# Redesigning a minibinder, side chain by side chain

The target is a bacterial methyltransferase type 11 domain-containing protein.

Target sequence: MMSVKLKLLPIEQYKGVNDLDPIKYYYWPIFGGMYRRRVELALEQCTGGEKVLEVGFGTGLAFPNLHDHYKEIHGLDLTADIEAVKSVFEPIGIPLFLKKGDVLNMPYEDNYFDTVLLISILEHLKPKKLEQAYTEVKRVLKPGGQMVYGTPVEKPFMVFMFRLLGHNIRDEHFSTEKEIATAAYQAFSNGKVIEMKSTPPIAGTVYTVGNFIK

Starting binder: MTKAEWLAMLEKAEAKAEKAQSKEDLAEVRSMGHSLADAYDEMGSDDPELKLKAAYIKYMLAQ

Here is the predicted structure of the unmutated complex.
């Protein structure tokens, strides 16, 4: 897929949709560019098709871009306000199939999706749960379908920046980017991991994107 | 203060931030951020790395 730019709606349209998703950072002049690039790099790996599932869709910031390349957008999230998210996108012509649920036991049939996308989700699972998550992702993917994930690399300067904003350690990451990738290579026969350097250049590699084929 | 000394201050702040858990820890991390910003201003450095990191620190402190 060619270079992707995240299609951000006016921030006002997201008011009250998801307090747990810090979408304001996507709109910041300096920090926002790096935040947007994480999602853009993951979207660049998506090959299109009939059905995509985004696990942990939060506010749904990726949905406008997914709409360009998939006929059906499905979403699964433990805590998202489904009706609030639908109210943002359906009026602008983006129909959504959203469910509450857990990646560890997904309410979908086998071989259903062309793509499963997980942006900044897997690091919230303990390492011993990664295999279970990948088993479920693999189950719901069509043969030849792809799992695309994005996950942060914990750099000291970036951790320091988030602590200055008041982010607490309870939104922490239980799995490192290396543990996530290792488990993916064990679960899938074919795949690769791409590194994202910080922009502006303050911390080296700050994010990784995996692209793995069933 | 030299570039190396400023970066050593930053390293200490980063280590504290990594281990911070309590409200008091977060206040200390924020205090260390202010010290870094003040030290950078006193240095008057044009070093690109220091300038960028200090700008980020100041920006986050202002939020």
């Amino acid at each position: 897929m060619m270079s992707v730019k995240l299609k951000l709606l006016p921030i006002e349209q997201y008011k009250g949709v998801n307090d747990l998703d810090p979408i304001k950072y996507y709109y910041w002049p300096i920090f926002g560019g790096m935040y947007r690039r994480r999602v853009e790099l993951a979207l660049e790996q998506c090959t299109g098709g009939e059905k995509v599932l985004e696990v942990g869709f939060g506010t749904g910031l990726a949905f406008p871009n997914l709409h360009d390349h998939y006929k059906e957008i499905h979403g699964l999230d433990l805590t998202a306000d489904i009706e609030a998210v639908k109210s943002v996108f359906e009026p602008i012509g983006i129909p959504l199939f959203l469910k509450k649920g857990d990646v560890l036991n997904m309410p979908y049939e086998d071989n259903y999706f062309d793509t499963v996308l997980l942006i900044s989700i897997l690091e919230h699972l303990k390492p011993k749960k990664l295999e279970q998550a990948y088993t479920e992702v693999k189950r719901v993917l069509k043969p030849g379908g792809q799992m695309v994930y994005g996950t942060p690399v914990e750099k000291p300067f970036m951790v320091f920046m988030f602590r200055l904003l008041g982010h607490n350690i309870r939104d922490e990451h239980f799995s490192t980017e290396k543990e996530i990738a290792t488990a993916a290579y064990q679960a899938f026969s074919n795949g690769k991991v791409i590194e994202m350097k910080s922009t502006p250049p303050i911390a080296g590699t700050v994010y990784t994107v995996g692209n793995f084929i069933k | 203060m030299t570039k190396a000394e400023w970066l050593a201050m930053l390293e200490k702040a980063e280590a504290k931030a990594e281990k911070a858990q309590s409200k008091e820890d977060l206040a200390e991390v924020r205090s260390m951020g202010h010290s870094l910003a003040d030290a950078y201003d006193e240095m008057g450095s044009d070093d690109p790395e220091l300038k960028l990191k200090a700008a980020y620190i100041k920006y986050m402190l202002a939020q």

All structures here, and all verdicts on whether a change helps binding, are computed rather than measured.

## 1. Position 53

The first variant puts leucine in place of Lys53, which sits on the binder's third helix against the target's Phe157.

Predicted binding is stronger, and this becomes the baseline. Leu53 keeps Phe157 and adds the target's Pro200, while neighboring contacts rearrange. Leucine probably suits these nonpolar rings better than a charged lysine does.

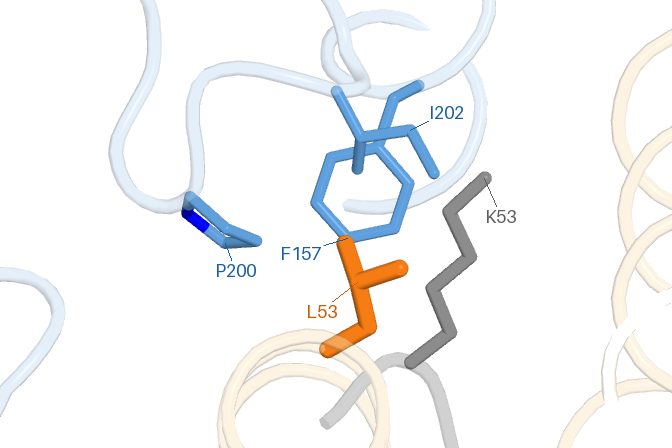
Leucine (orange) in place of Lys53 (gray), with the target's Phe157, Pro200 and Ile202 in blue. Throughout, dashed lines are the polar contacts of just the one model drawn; the text goes by what most predictions agree on, which may be fewer bonds.

## 2. Positions 14, 30 and 36

Next come glutamine in place of Glu14, methionine in place of Arg30 and phenylalanine in place of Leu36. On the first helix, Glu14 touches the target's Pro156, Phe157 and Phe160. On the second, Arg30 hydrogen-bonds to the target's Leu164 backbone and Leu36 meets Phe160.

The variant ranks far lower and cannot be placed reliably on the target. A lost hydrogen bond or crowding at Phe160 could be responsible.

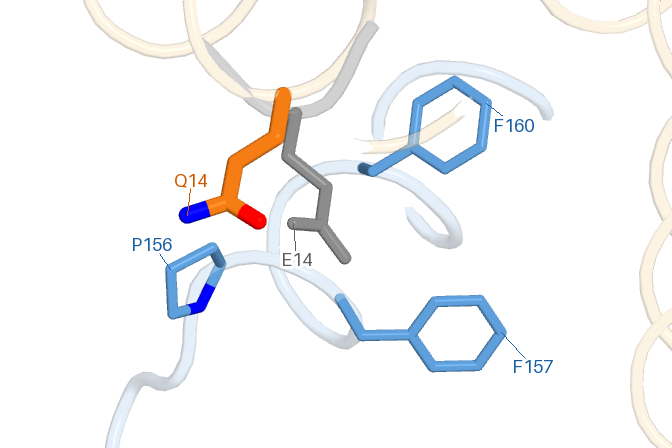
Glutamine in place of Glu14, overlaid on the baseline pose, with target Pro156, Phe157 and Phe160.

## 3. Position 14

Here the only change is methionine in place of Glu14, beside the target's Pro156, Phe157 and Phe160.

It comes out behind in the prediction. Methionine touches the same three residues, and the binder's Tyr59 gains a hydrogen bond to the target's Trp28, so the contacts do not explain the drop.

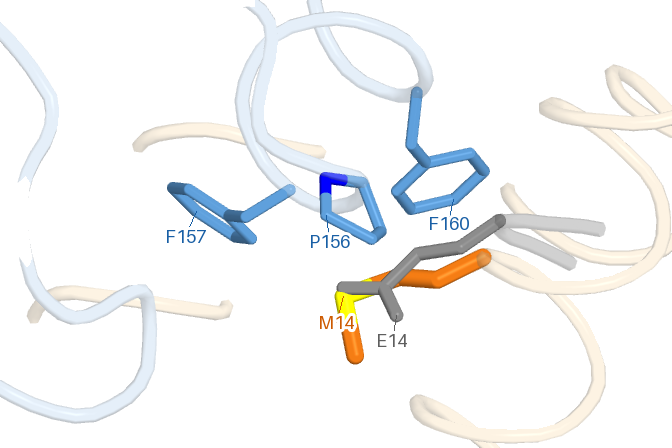
Methionine in place of Glu14, with target Pro156, Phe157 and Phe160.

## 4. Position 63

Asparagine goes in place of Gln63, the binder's terminal residue, which rests on the target's Trp28 and Leu165.

Predicted binding is about the same, and the baseline stands. The shorter asparagine reaches only Trp28, suggesting that touching Leu165 from here adds little.

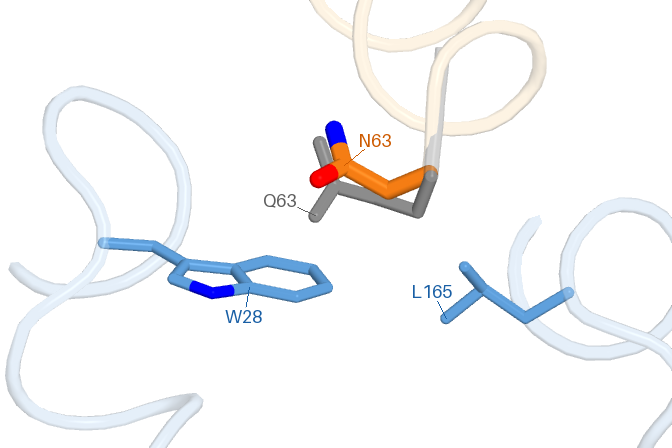
Asparagine in place of Gln63, with target Trp28 and Leu165.

## 5. Position 59

Phenylalanine in place of Tyr59 removes a hydroxyl from a third-helix ring lying against the target's Trp28 and Pro29.

The variant ranks level and is set aside. Phe59 retains only Trp28, and the binder's Leu26 loses the target's Arg163. The hydroxyl appears dispensable.

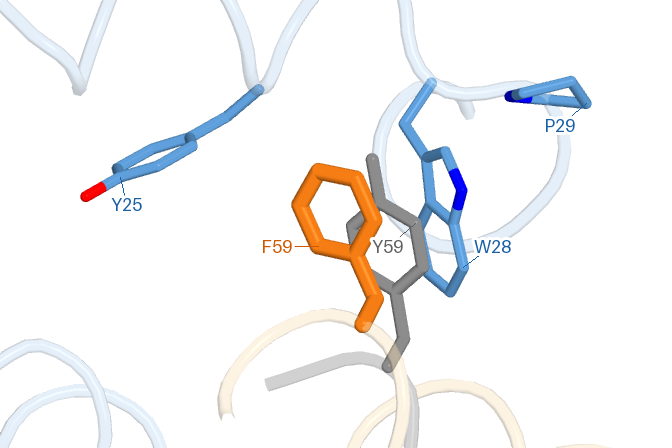
Phenylalanine in place of Tyr59, with target Tyr25, Trp28 and Pro29.

## 6. Position 52

This variant has valine in place of Leu52, a third-helix residue touching the target's Ile30, Thr199 and Pro200.

The prediction hardly moves, so leucine stays. Valine keeps only Pro200, while the binder's Glu49 picks up the target's Ile202. Leucine's extra reach seems unnecessary.

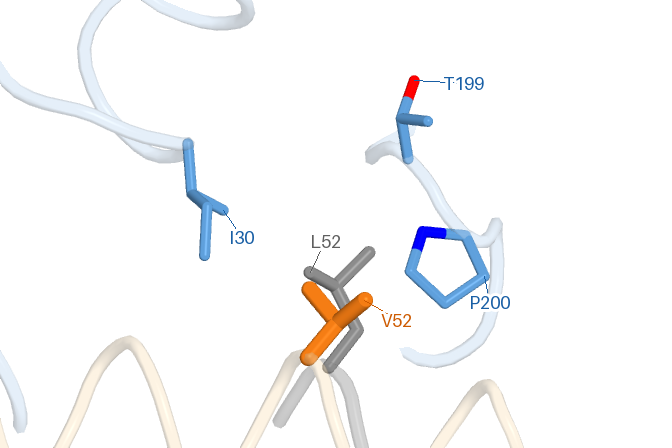
Valine in place of Leu52, with target Ile30, Thr199 and Pro200.

## 7. Positions 10, 14 and 18

The first helix receives isoleucine in place of Leu10, arginine in place of Glu14 and aspartate in place of Glu18. Leu10 and Glu14 both meet the target's Phe157 and Phe160, and Glu18 forms a salt bridge with its Arg170.

Predicted binding is much weaker, with no dependable model of the complex. Reversing one charge and shortening a neighboring acid may spoil the electrostatics near Arg170, though isoleucine's different branching could also matter.

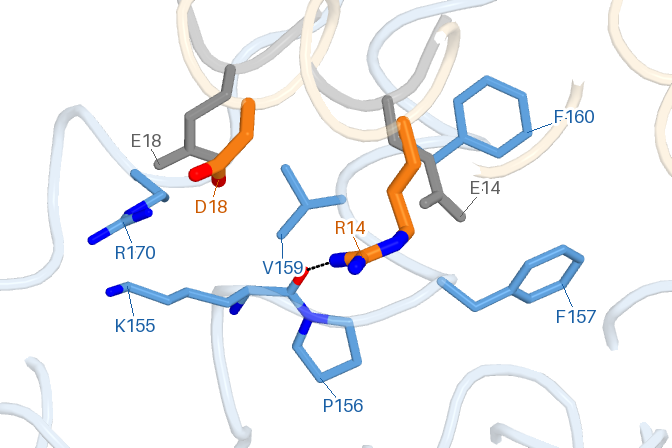
Arginine and aspartate in place of Glu14 and Glu18, with target residues including Phe157, Phe160 and Arg170.

## 8. Position 36

Aspartate in place of Leu36 alters a second-helix contact with the target's Phe160.

This variant falls far behind in the prediction, and its position on the target is uncertain. Burying a charge beside an aromatic ring is probably costly, and losing leucine may also loosen the binder's own fold.

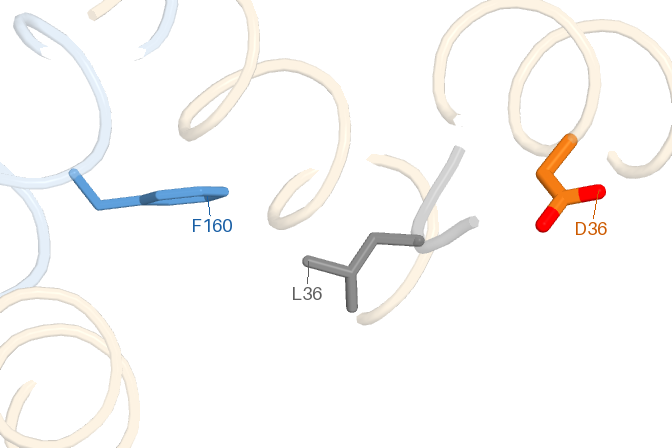
Aspartate in place of Leu36, overlaid on the baseline pose, with target Phe160.

## 9. Positions 7, 13 and 14

The first helix now takes tyrosine in place of Leu7, valine in place of Ala13 and glutamine in place of Glu14. Leu7 touches the target's Ile202, while the other two share its Phe160.

Predicted binding is essentially unchanged, and none is kept. All three preserve their contacts. Glutamine's apparent acceptability here points toward the second-helix changes as the trouble in variant 2.

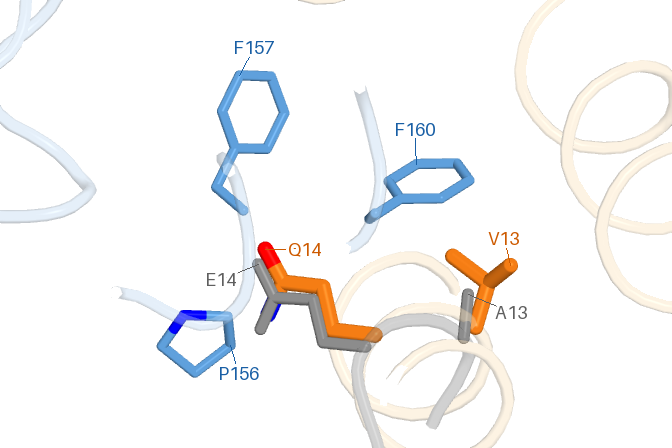
Glutamine and valine in place of Glu14 and Ala13, with target Pro156, Phe157 and Phe160.

## 10. Position 14

Valine goes in place of Glu14, facing the target's Pro156, Phe157 and Phe160.

The variant ranks lower. Valine keeps those partners, but the binder's Leu36 loses Phe160. Valine branches close to the backbone and suits helices poorly, which may shift the packing.

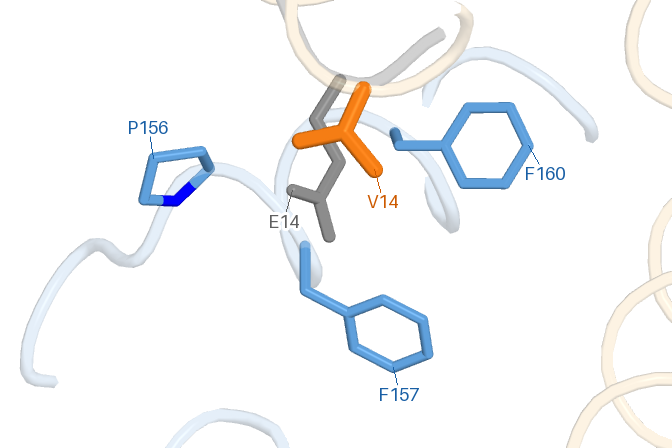
Valine in place of Glu14, with target Pro156, Phe157 and Phe160.

## 11. Position 52

Methionine in place of Leu52 revisits the contact with the target's Ile30, Thr199 and Pro200.

The prediction is roughly a tie, leaving the baseline as it is. Methionine holds Ile30 and Pro200 but gives up Thr199. This position seems to accept several nonpolar shapes.

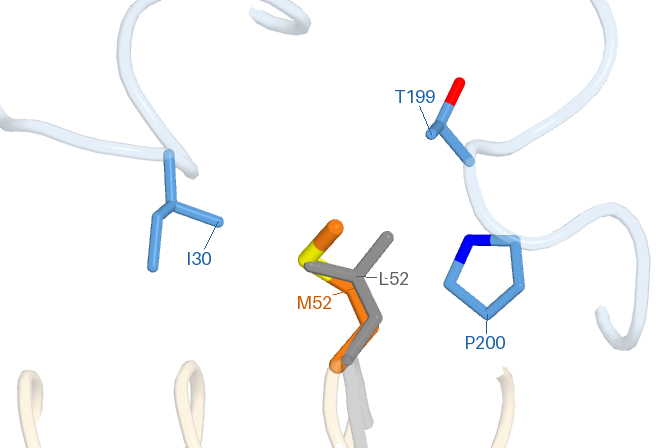
Methionine in place of Leu52, with target Ile30, Thr199 and Pro200.

## 12. Positions 9, 14 and 59

This variant combines lysine in place of Met9, methionine in place of Glu14 and glutamate in place of Tyr59. Met9, on the first helix, has no consistent target partner. Glu14 meets the target's Pro156, Phe157 and Phe160, and Tyr59 its Trp28 and Pro29.

The trio comes out ahead in the prediction, and all three enter the baseline. Glu59 touches the target's Trp28 and Ile30 and hydrogen-bonds to the backbone of its Ile30 and Phe31. Lys9 finds no steady partner, Met14 keeps the same ones, and the binder's Leu61 loses the target's Leu164.

A carboxylate suits backbone NH groups, and Met14 alone ranks lower, so Glu59 is a plausible source of the gain, although no variant isolates it.

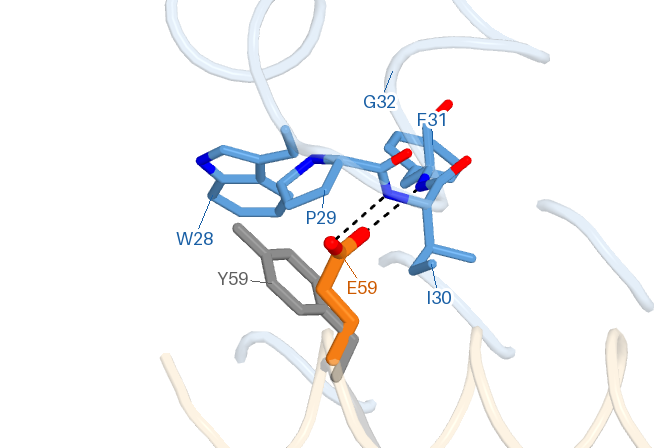
Glutamate in place of Tyr59, with target Trp28, Pro29, Ile30, Phe31 and Gly32.

## 13. Position 17

Methionine goes in place of Ala17, a first-helix residue that lies against the target's Phe160 and Arg163 and hydrogen-bonds to the latter through its backbone.

Predicted binding is far weaker. Methionine adds the target's Val159, but the hydrogen bond disappears. Its bulk probably disrupts the close fit that alanine allows.

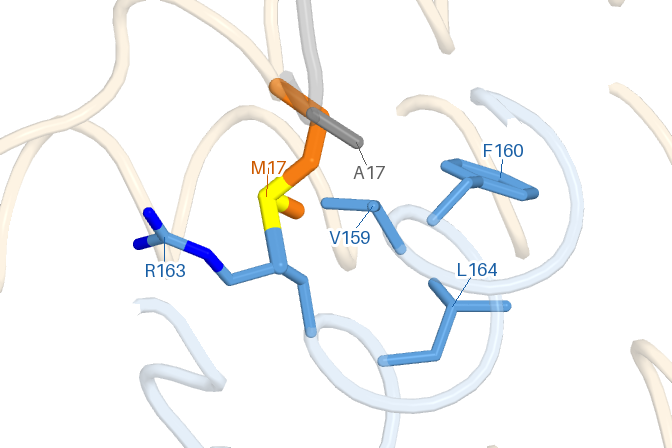
Methionine in place of Ala17, with target Val159, Phe160, Arg163 and Leu164.

## 14. Positions 30, 53 and 57

The changes are isoleucine in place of Arg30, tryptophan in place of Leu53 and valine in place of Ile57. Arg30 bonds to the target's Leu164 backbone, Leu53 touches its Phe157 and Pro200, and Ile57 its Phe160 and Leu164.

This combination ranks lower. The new isoleucine loses the hydrogen bond and only grazes the target. Trp53 trades Pro200 for the target's Ile202, Val57 loses Phe160, and the binder's Tyr56 leaves the target's Thr199. Any of these losses could contribute.

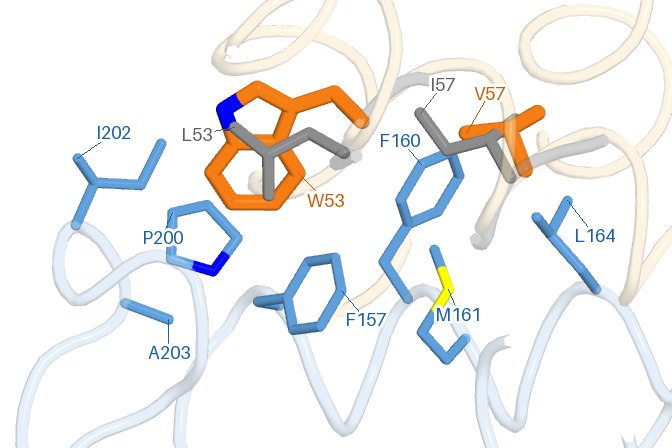
Tryptophan and valine in place of Leu53 and Ile57, with target residues including Phe157, Phe160, Leu164 and Pro200.

## 15. Position 17

Now lysine stands in place of Ala17, next to the target's Phe160 and Arg163.

It ranks far below the baseline, and no trustworthy complex emerges. Size is again a likely problem, perhaps compounded by repulsion from Arg163.

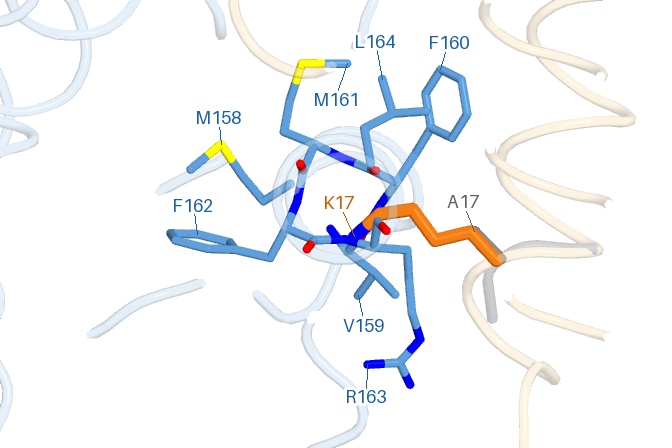
Lysine in place of Ala17, overlaid on the baseline pose, with target Met158 through Leu164.

## 16. Positions 14, 17 and 53

This variant carries glutamine in place of Met14, proline in place of Ala17 and glutamine in place of Leu53. The first two positions share the target's Phe160, while Leu53 spans its Phe157 and Pro200.

Predicted binding is much weaker, and the arrangement is unresolved. Proline may distort the first helix, and a polar residue at 53 may surrender nonpolar packing, but their effects cannot be separated.

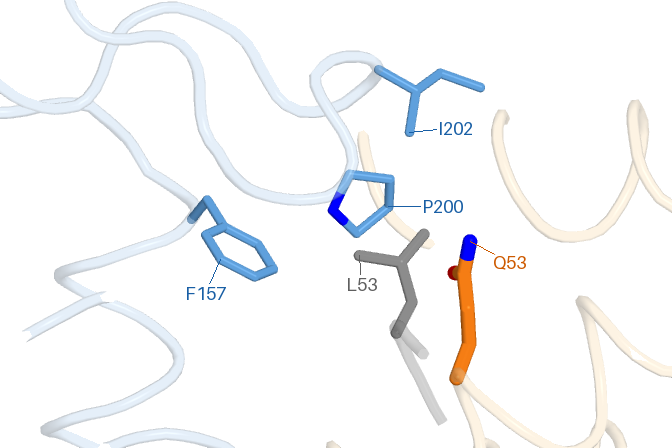
Glutamine in place of Leu53, overlaid on the baseline pose, with target Phe157, Pro200 and Ile202.

## 17. Positions 17, 36 and 49

Arginine in place of Ala17 accompanies methionine in place of Leu36 and aspartate in place of Glu49. Ala17 touches the target's Phe160 and Arg163, Leu36 its Phe160, and Glu49, on the third helix, its Pro200.

The variant lands far behind in the prediction. Arg17 retains the backbone hydrogen bond to Arg163 and Asp49 keeps Pro200, but positions 17 and 36 both lose Phe160. The hydrogen bond alone is apparently not enough.

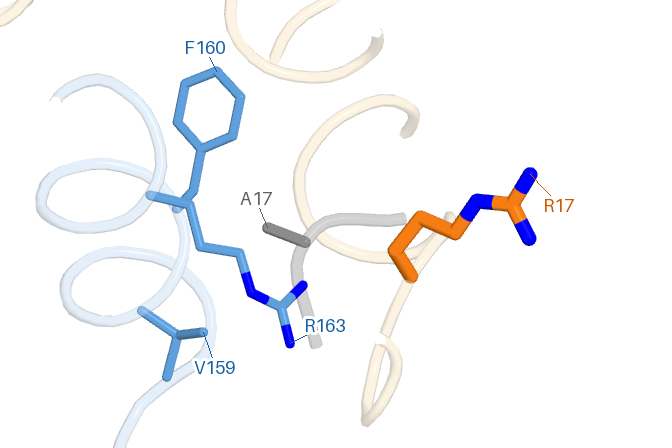
Arginine in place of Ala17, with target Val159, Phe160 and Arg163.

## 18. Positions 13, 21 and 60

Tyrosine goes in place of Ala13, serine in place of Gln21 and valine in place of Met60. Ala13 touches the target's Phe160, and Gln21 sits in a loop without lasting target contact. From the third helix, Met60 reaches the target's Trp28, Phe31, Met161, Leu164 and Leu165.

The variant ranks far lower, with no reliable placement. Valine may underfill that hydrophobic pocket, tyrosine may crowd Phe160, or both.

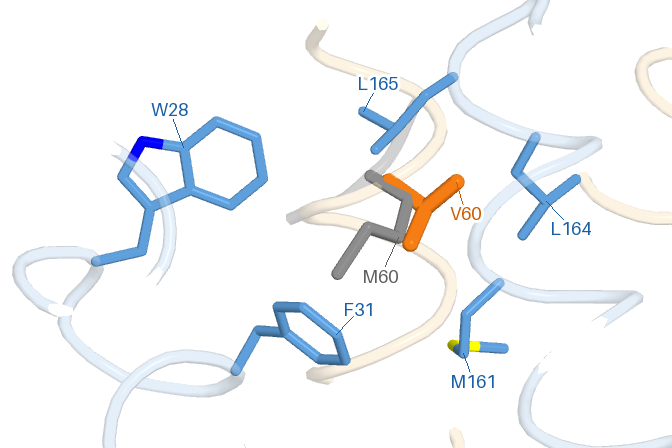
Valine in place of Met60, overlaid on the baseline pose, with target Trp28, Phe31, Met161, Leu164 and Leu165.

## What this target wants

The best design is variant 12, carrying Lys9, Met14, Leu53 and Glu59. Its predicted binding is far stronger than the starting binder's, and its interface is modelled with confidence.

Final binder: MTKAEWLAKLEKAMAKAEKAQSKEDLAEVRSMGHSLADAYDEMGSDDPELKLLAAYIKEMLAQ

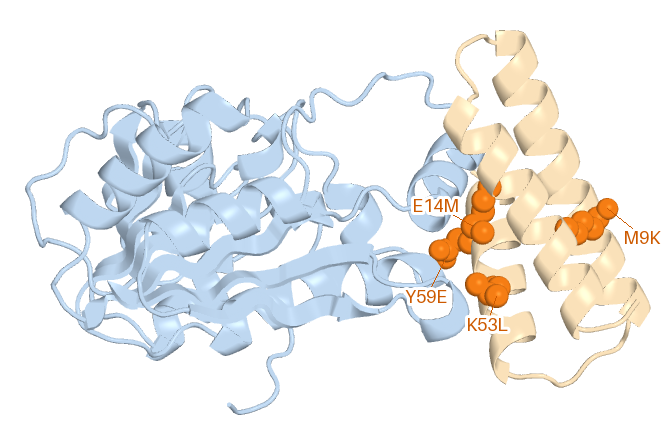
The final complex, with the target pale blue, the binder pale orange and changed side chains as orange spheres.

The predictions favor nonpolar packing around the target's Phe157 and Phe160, supplied by the binder's Leu10, Ala13, Ala17, Val29, Leu36, Leu53 and Ile57. They particularly favor a small residue at 17, leucine over aspartate at 36, and leucine over lysine at 53. The binder's large Tyr56 and Met60 cover the hydrophobic surface around the target's Phe31 and Met161, though neither is tested alone.

The favored design also makes hydrogen bonds: Glu59 to the target's Ile30 and Phe31 backbone, Arg30 to its Leu164 backbone, and the backbone of Ala17 and Ala20 to its Arg163.

Binder positions 52 and 63 tolerate conservative changes. At 14, glutamate ranks above methionine or valine in direct comparisons, even though the best design carries methionine. Above all, the predictions argue against long side chains at 17, a negative charge at 36, and combinations that strip packing from the target's Phe160.